# Fitting a minibinder to an Sm domain

How does a small protein grip a surface that mixes greasy side chains, charged groups and exposed backbone? Nonpolar groups favor burial, but polar groups give up their water profitably only when they find a partner. Here a 67-residue minibinder faces that problem on an Sm domain-containing protein from Brachycera flies.

Target sequence: MENDPILKPAPPAEALSECRENLRKWLGKPFRVVITDGRILQGIFNCTDKDANIVLTMSDEYLEEGQEARHLGSVMIPGKHIVSVHVDSSMLVNVI

Starting binder: MYNILKQLLAALKGISDDDPFMVVENKEKRKELKKFFKEMMKKGNPETKKFAKKVLKALDEIDEEEQ

Predicted complex (target, then binder):
């Protein structure tokens, strides 16, 4: 795991701007979010804050993978309920 | 698929407390988001209403700045 390029702390202003740019690149992209009760929420990432609350639009709910989705529209996921957030590999940032 | 939760949390620590929200920049999507938060103000629990109020204020400030 020593090849993780973001392990080094980088407090300079360029590093902070890069963090905000990473958030900006994810906006408008599909997220798949797993929450603490095991449900899967998949939708378009539209809003977040420093508490990691996440708003998805055009979202679908799955009780487990492979089952029929329930269409929810827009949802807010409290940050404390988030287990994981998955994206396609094409959306990884170019820091490396 | 890749789990970006650690990267997301790190990025959120890197944004200013003066501008603690990231929202879509598209004006039409901001309009839809405002509708969502206005509904949340009507039917959300107290914690959810508090979040919606803060985001709505931030969205209004963005609209004022664009004028």
């Amino acid at each position: 795991m020593e090849n993780d390029p973001i392990l080094k702390p980088a407090p300079p202003a360029e590093a902070l701007s890069e963090c905000r740019e990473n958030l900006r690149k994810w906006l408008g992209k599909p997220f798949r979010v797993v929450i603490t009760d095991g449900r899967i929420l998949q939708g378009i990432f539209n809003c977040t804050d420093k508490d990691a609350n996440i708003v998805l639009t055009m979202s679908d709910e799955y009780l487990e993978e492979g089952q029929e989705a329930r269409h929810l529209g827009s949802v807010m996921i409290p940050g404390k309920h988030i287990v994981s957030v998955h994206v396609d590999s094409s959306m990884l940032v170019n820091v490396i | 698929m890749y789990n970006i939760l650690k990267q997301l949390l790190a990025a959120l620590k890197g944004i200013s407390d003066d501008d603690p929200f990231m929202v879509v920049e598209n004006k039409e999507k901001r309009k839809e988001l405002k509708k969502f938060f206005k509904e949340m103000m009507k039917k959300g629990n107290p914690e959810t209403k508090k979040f919606a109020k803060k985001v709505l204020k931030a969205l209004d400030e963005i609209d004022e700045e664009e004028q």

Structures and outcomes alike are computational: a prediction, not an assay, decides each comparison. Every variant is built on the best design so far, the incumbent, and judged against it. Changed residues always belong to the binder.

## E25->N and F51->P

E25, in a loop, grazes the target's R24, while F51 in helix 3 rests on the target's D49, N53, V55 and M76. Is this variant predicted to bind more strongly than the incumbent, or more weakly?

More weakly. N25 has no steady partner, and P51 keeps only N53 and M76. Proline probably costs contact surface and strains the helix, though either change could contribute.

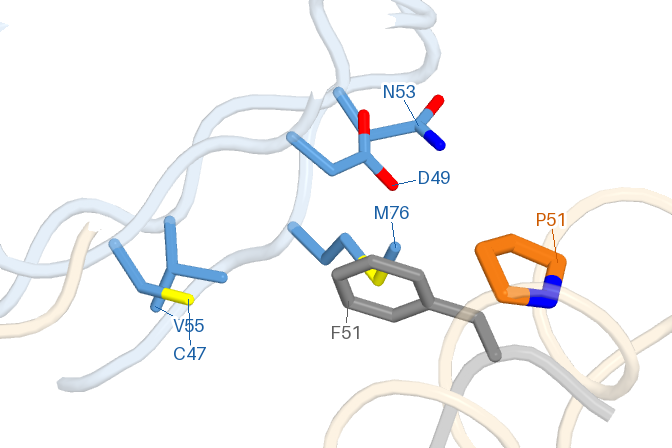
F51->P beside the target's D49, N53, V55 and M76, with the old side chain gray, the new one orange and target residues blue. In every panel, a dashed line is a polar contact in that particular model; some don't hold up in repeat predictions, and the text doesn't count them.

## L8->F and F36->T

L8 in helix 1 touches only the target's W26. F36 in helix 2 covers the target's V55, S74, V75 and M76. Does the variant lose predicted affinity?

No, it gains, and becomes the incumbent. F8 reaches the target's L23, W26, F31, F45, T48, A52 and I54, while T36 just brushes its T57 and S74. The ring seems to fill a largely hydrophobic pocket that leucine only borders, although the paired changes cannot be separated.

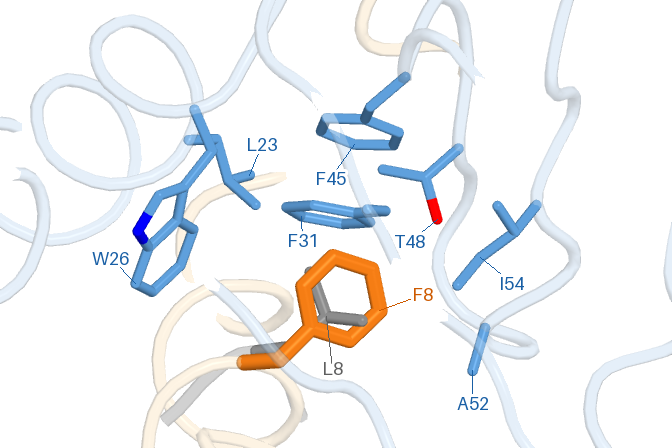
L8->F among the target's L23, W26, F31, F45 and I54.

## I15->Y and L33->V

I15, in the loop after helix 1, lies against the target's L23, T48, D49 and K50. L33 in helix 2 meets the target's N46. Is predicted binding unchanged?

No, it goes down. Y15 only skims K50, V33 only skims N46, and the binder's D17 and D19 lose their salt bridges. Tyrosine may fit poorly enough to shift the loop.

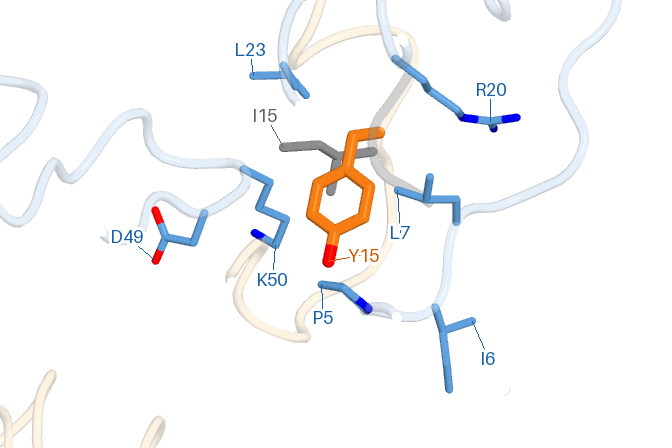
I15->Y near the target's R20, L23, D49 and K50.

## Y2->W and I15->Y

Y2, near the N-terminus, touches the target's S89 and L92 and forms a backbone hydrogen bond with its V87. I15 occupies the target's L23/T48/D49/K50 patch. Does predicted binding drop?

Yes, sharply. W2 keeps the same contacts, but Y15 moves to the target's R20 and L23. Leaving the T48–K50 stretch is the more visible cost, though tryptophan may share the blame.

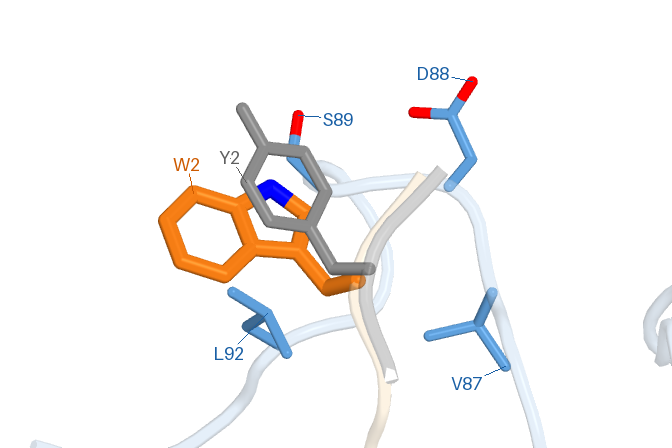
Y2->W beside the target's V87, S89 and L92.

## I15->Y and D19->F

I15 sits on that same patch, and D19, further along the loop, forms a salt bridge with the target's R20. Should we expect a stronger binder or a weaker one?

A much weaker one. Y15 again settles on the target's R20 and L23, F19 finds no lasting contact, and the binder's D17 lets go of the target's K50. The loop apparently surrenders both packing and charge pairing.

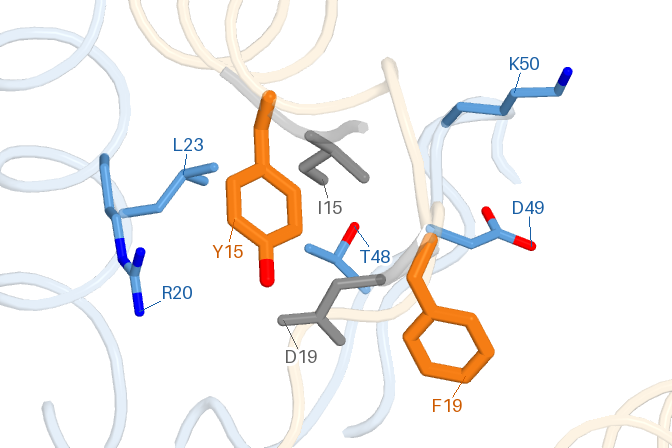
I15->Y and D19->F near the target's R20, L23 and K50.

## L12->V and M40->K

L12 in helix 1 contacts the target's L23, K50 and A52. M40 in helix 2 lies on the target's V55, S74 and M76. Does the variant lose computed affinity?

Yes, a great deal. The shorter V12 no longer reaches K50, and K40 merely grazes S74. A charged lysine is probably a poor substitute for methionine on this mostly nonpolar surface.

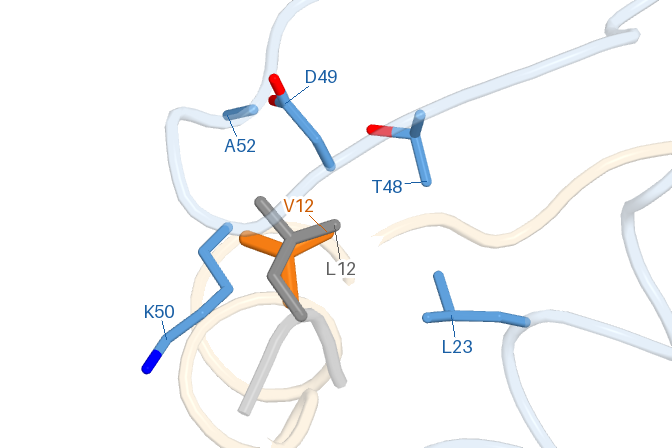
L12->V beside the target's L23, K50 and A52.

## L12->P and D18->E

L12 spans the target's L23, K50 and A52, whereas the loop residue D18 has no steady partner. Do these changes leave modelled binding as it is?

No, it falls steeply. P12 loses L23, and E18 remains unengaged. Proline lacks the amide hydrogen that a helix uses, so distortion of helix 1 is a plausible cause.

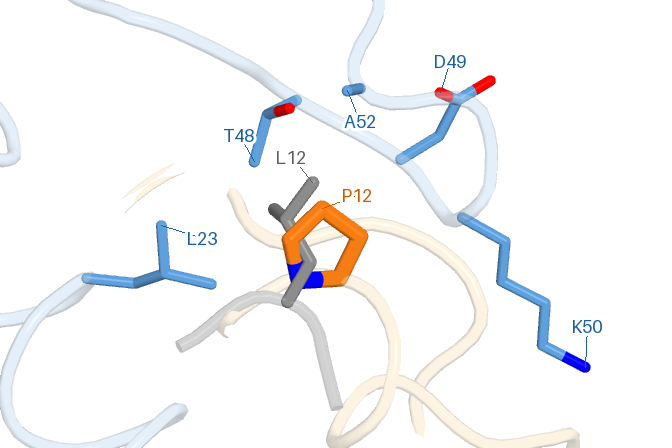
L12->P near the target's L23, K50 and A52.

## Q7->N and F8->Q

In helix 1, Q7 leans on the target's W26 and F8 fills the pocket beside it. Does predicted binding drop?

Yes, heavily. N7 loses W26, and Q8 leaves the pocket, only brushing the target's C19. Burying a polar amide among hydrocarbons is costly, which likely explains its departure.

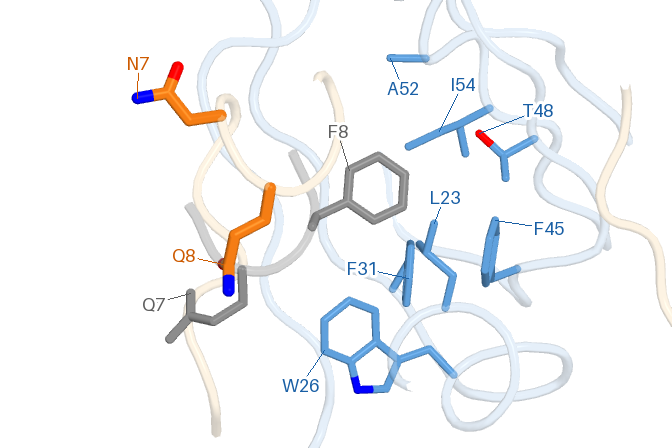
F8->Q and Q7->N by the target's L23, W26, F31 and F45.

## V23->I and L33->F

The binder's loop residue V23 touches the target's C47, and L33 touches the target's N46. Is the prediction a stronger binder or a weaker one?

A weaker one. Both larger side chains keep the same partners, while the binder's V55 loses C47. Crowding is possible, but the contacts offer little explanation.

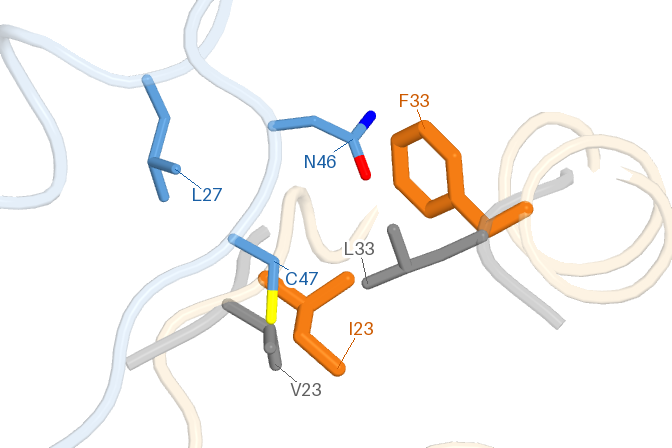
V23->I and L33->F beside the target's L27, N46 and C47.

## F8->W and D17->E

F8 sits in the hydrophobic pocket, and D17 in the loop forms a salt bridge with the target's K50. Is predicted affinity lost?

Yes, by a wide margin. E17 preserves the bridge. W8 picks up the target's I82 but gives up its L23, F45 and T48, suggesting that the larger ring cannot seat as phenylalanine does.

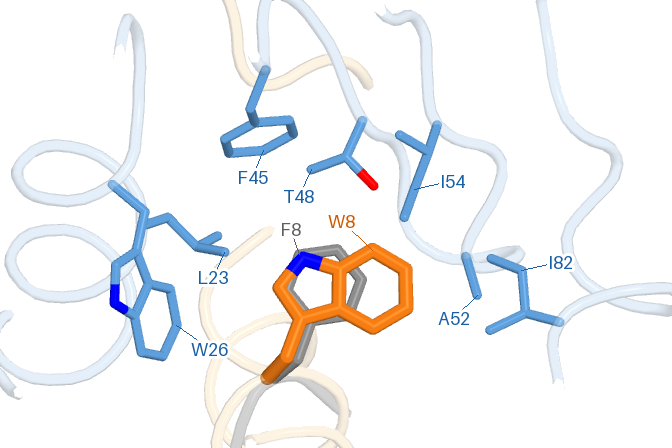
F8->W among the target's L23, W26, F45, I54 and I82.

## F8->L and F51->Q

F8 holds the pocket, while F51 rests on the target's C47, N53, V55 and M76. Does computed binding stay the same?

No, it goes far down. L8 reaches only the target's W26. Q51 hydrogen-bonds to N53 and keeps M76, but loses C47 and V55. The new polar bond seems unable to repay the packing lost at both sites.

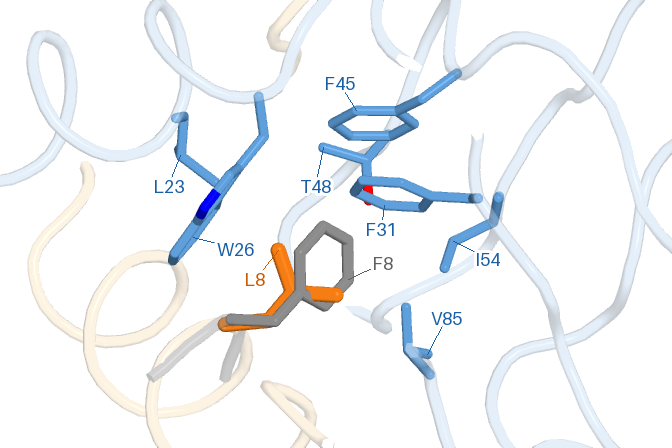
F8->L near the target's L23, W26, F31 and F45.

## N3->E and I15->T

N3, near the N-terminus, touches the target's S84 and H86 and hydrogen-bonds to the backbone of its V85. I15 covers the target's L23/T48/D49/K50 patch. Does modelled binding drop?

Yes, it drops. E3 loses only S84, but T15 leaves the patch and barely reaches the target's L16 and R20. The binder's D17 and D19 salt bridges also go, perhaps because threonine is too small and polar to hold the loop down.

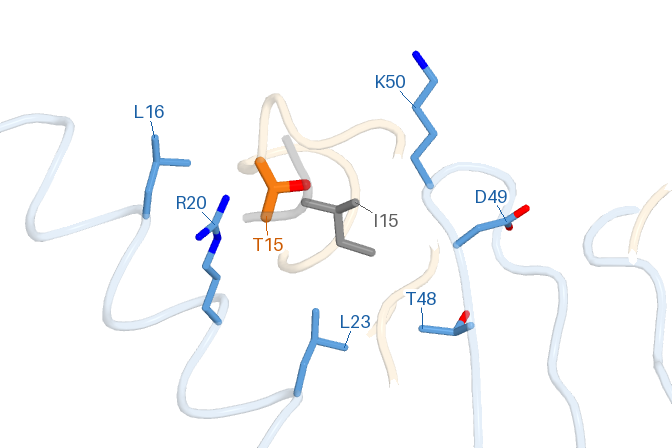
I15->T near the target's L16, R20, L23 and K50.

## L12->I and V55->I

L12 meets the target's L23, K50 and A52. The binder's V55, in helix 3, meets the target's C47. Is the variant expected to bind more strongly or more weakly?

Much more weakly. I55 retains C47, but I12 loses L23. Isoleucine branches closer to the backbone than leucine, so shape may matter here even at equal size.

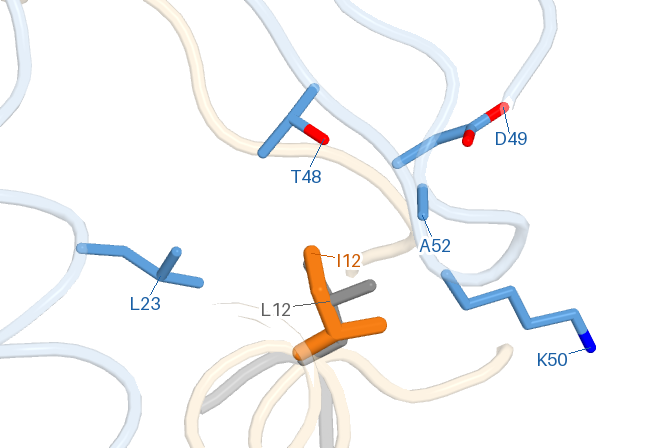
L12->I beside the target's L23, K50 and A52.

## L12->Q and I15->F

L12 and I15 both touch the target's L23 and K50, with L12 also on its A52 and I15 on its T48 and D49. Does the variant lose predicted affinity?

Yes, severely. F15 keeps isoleucine's partners, whereas Q12 loses L23. That points toward the polar glutamine, without clearing the phenylalanine.

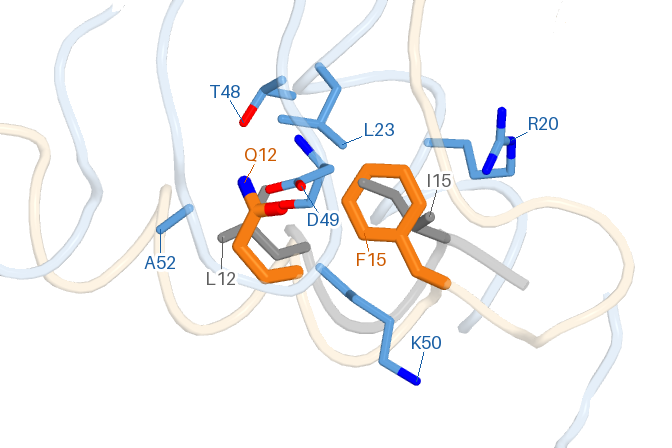
I15->F and L12->Q among the target's L23, T48, K50 and A52.

## F37->V and T48->I

F37 in helix 2 contacts the target's C47 and V55. The binder's T48, in helix 3, contacts the target's M76. Is predicted binding unchanged?

No, it goes up, and this variant becomes the incumbent. Yet V37 has no steady target contact and I48 hardly touches M76. The binder's V24 gains packing on the target's L27 and N46 and a backbone hydrogen bond with N46, but so do some weaker variants. The helices may settle better, though the contacts leave the gain unexplained.

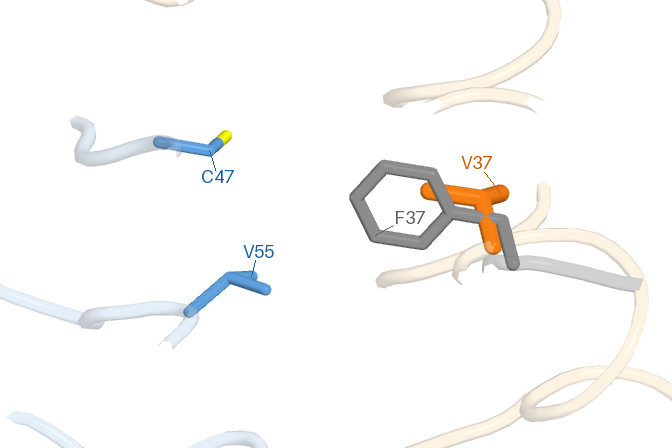
F37->V near the target's C47 and V55.

## L12->R and D18->E

L12 now touches the target's L23, T48, K50 and A52, and D18 still has no regular partner. Does computed binding drop?

Yes, steeply. R12 hydrogen-bonds to the backbone of K50 but loses L23 and T48, while E18 stays free. A polar bond again seems a poor trade for close packing.

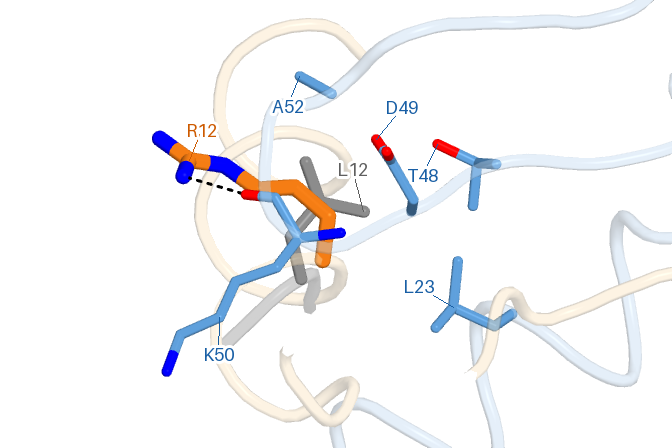
L12->R beside the target's L23, T48, K50 and A52.

## V24->L and L33->I

V24, in the loop, lies on the target's L27 and N46 and pairs backbones with N46. L33 touches the target's N46 and C47. Is this a stronger or weaker predicted binder?

A far weaker one. L24 loses steady contact, backbone bond included, and I33 shifts to the target's T57. Valine favors an extended backbone, and replacing it may unseat this stretch, although either change could cause the shift.

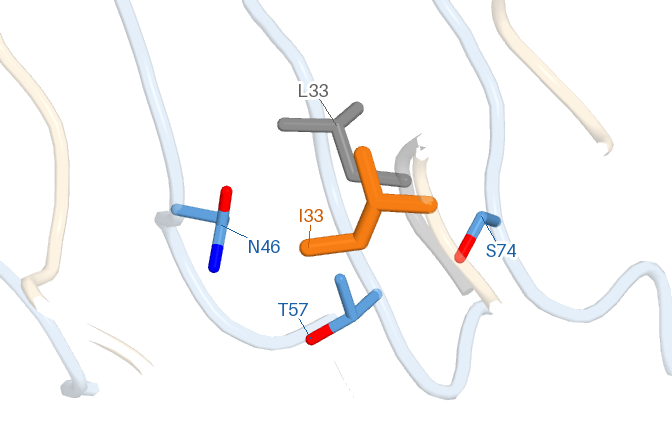
L33->I near the target's N46, T57 and S74, with the old binder laid onto the new pose.

## I4->T and A11->K

I4, just before helix 1, nestles against the target's W26, F31, V85 and V87 and pairs backbones with V85. A11, within that helix, touches the target's C19 and L23. Is modelled affinity lost?

Yes, much of it. T4 still hydrogen-bonds to V85 but loses the hydrophobic packing. K11 stretches across the target's N22, L23 and W26, and the binder's Q7 loses W26. Both changes bring polarity to greasy spots, and either could be costly.

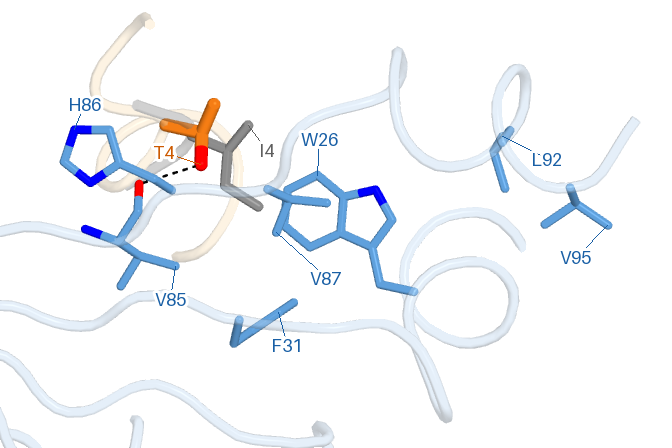
I4->T among the target's W26, F31, V85 and V87.

## F8->L and D19->N

F8 fills the pocket, and D19 pairs its charge with the target's R20. Does predicted binding hold unchanged?

No, it falls a long way. L8 again touches only the target's W26, and neutral N19 trades the salt bridge for a hydrogen bond involving the backbone. Both returns to leucine fare badly, which supports a role for the ring, though neither isolates it.

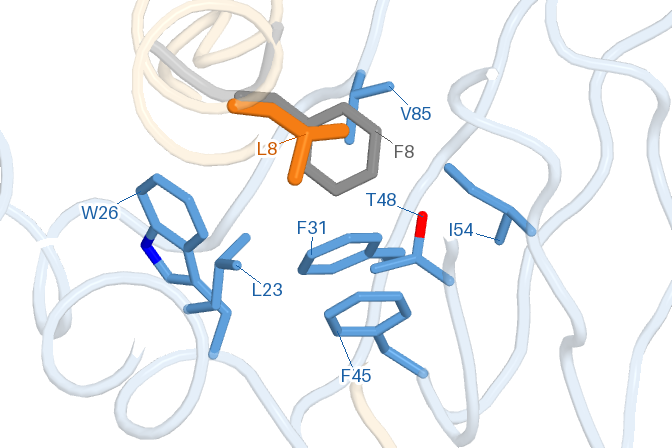
F8->L beside the target's L23, W26, F31 and I54.

## What this target wants

The best design carries L8->F, F36->T, F37->V and T48->I. It is predicted to bind far better than the start, with a confidently modelled interface.

Final binder: MYNILKQFLAALKGISDDDPFMVVENKEKRKELKKTVKEMMKKGNPEIKKFAKKVLKALDEIDEEEQ

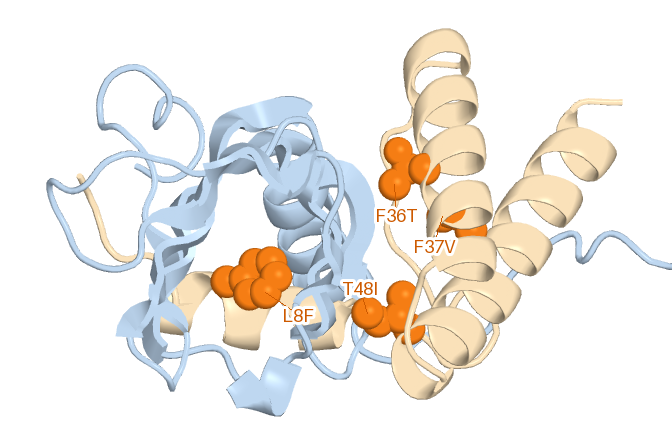
The final complex, with the target pale blue, the binder pale orange and the side chains that differ from the start as orange spheres.

Because changes come in pairs, preferences at single positions are inferences. The predictions favor phenylalanine at binder position 8, in the pocket lined by the target's L23, W26, F31, F45 and I54. Variants with leucine, glutamine or tryptophan there all fare worse. Around it, they favor nonpolar side chains of particular shapes: isoleucine at 4, alanine at 11, leucine at 12 and isoleucine at 15.

The favored design also pairs its backbone with the target's, through Y2 and I4 to the target's V87 and V85, and through M22 and V24 to the target's T48 and N46. Its acidic D17, D19 and E25 meet the target's K50, R20 and R24. The binder's M40 and F51 cover the target's V55 and M76, and L33 rests on the target's N46 and C47, while positions 36 and 37 can do without aromatic rings.

The predictions argue against prolines within the helices, polar or charged groups at the greasy contacts, removing the charge at binder position 19, and extra bulk where a side chain already fits.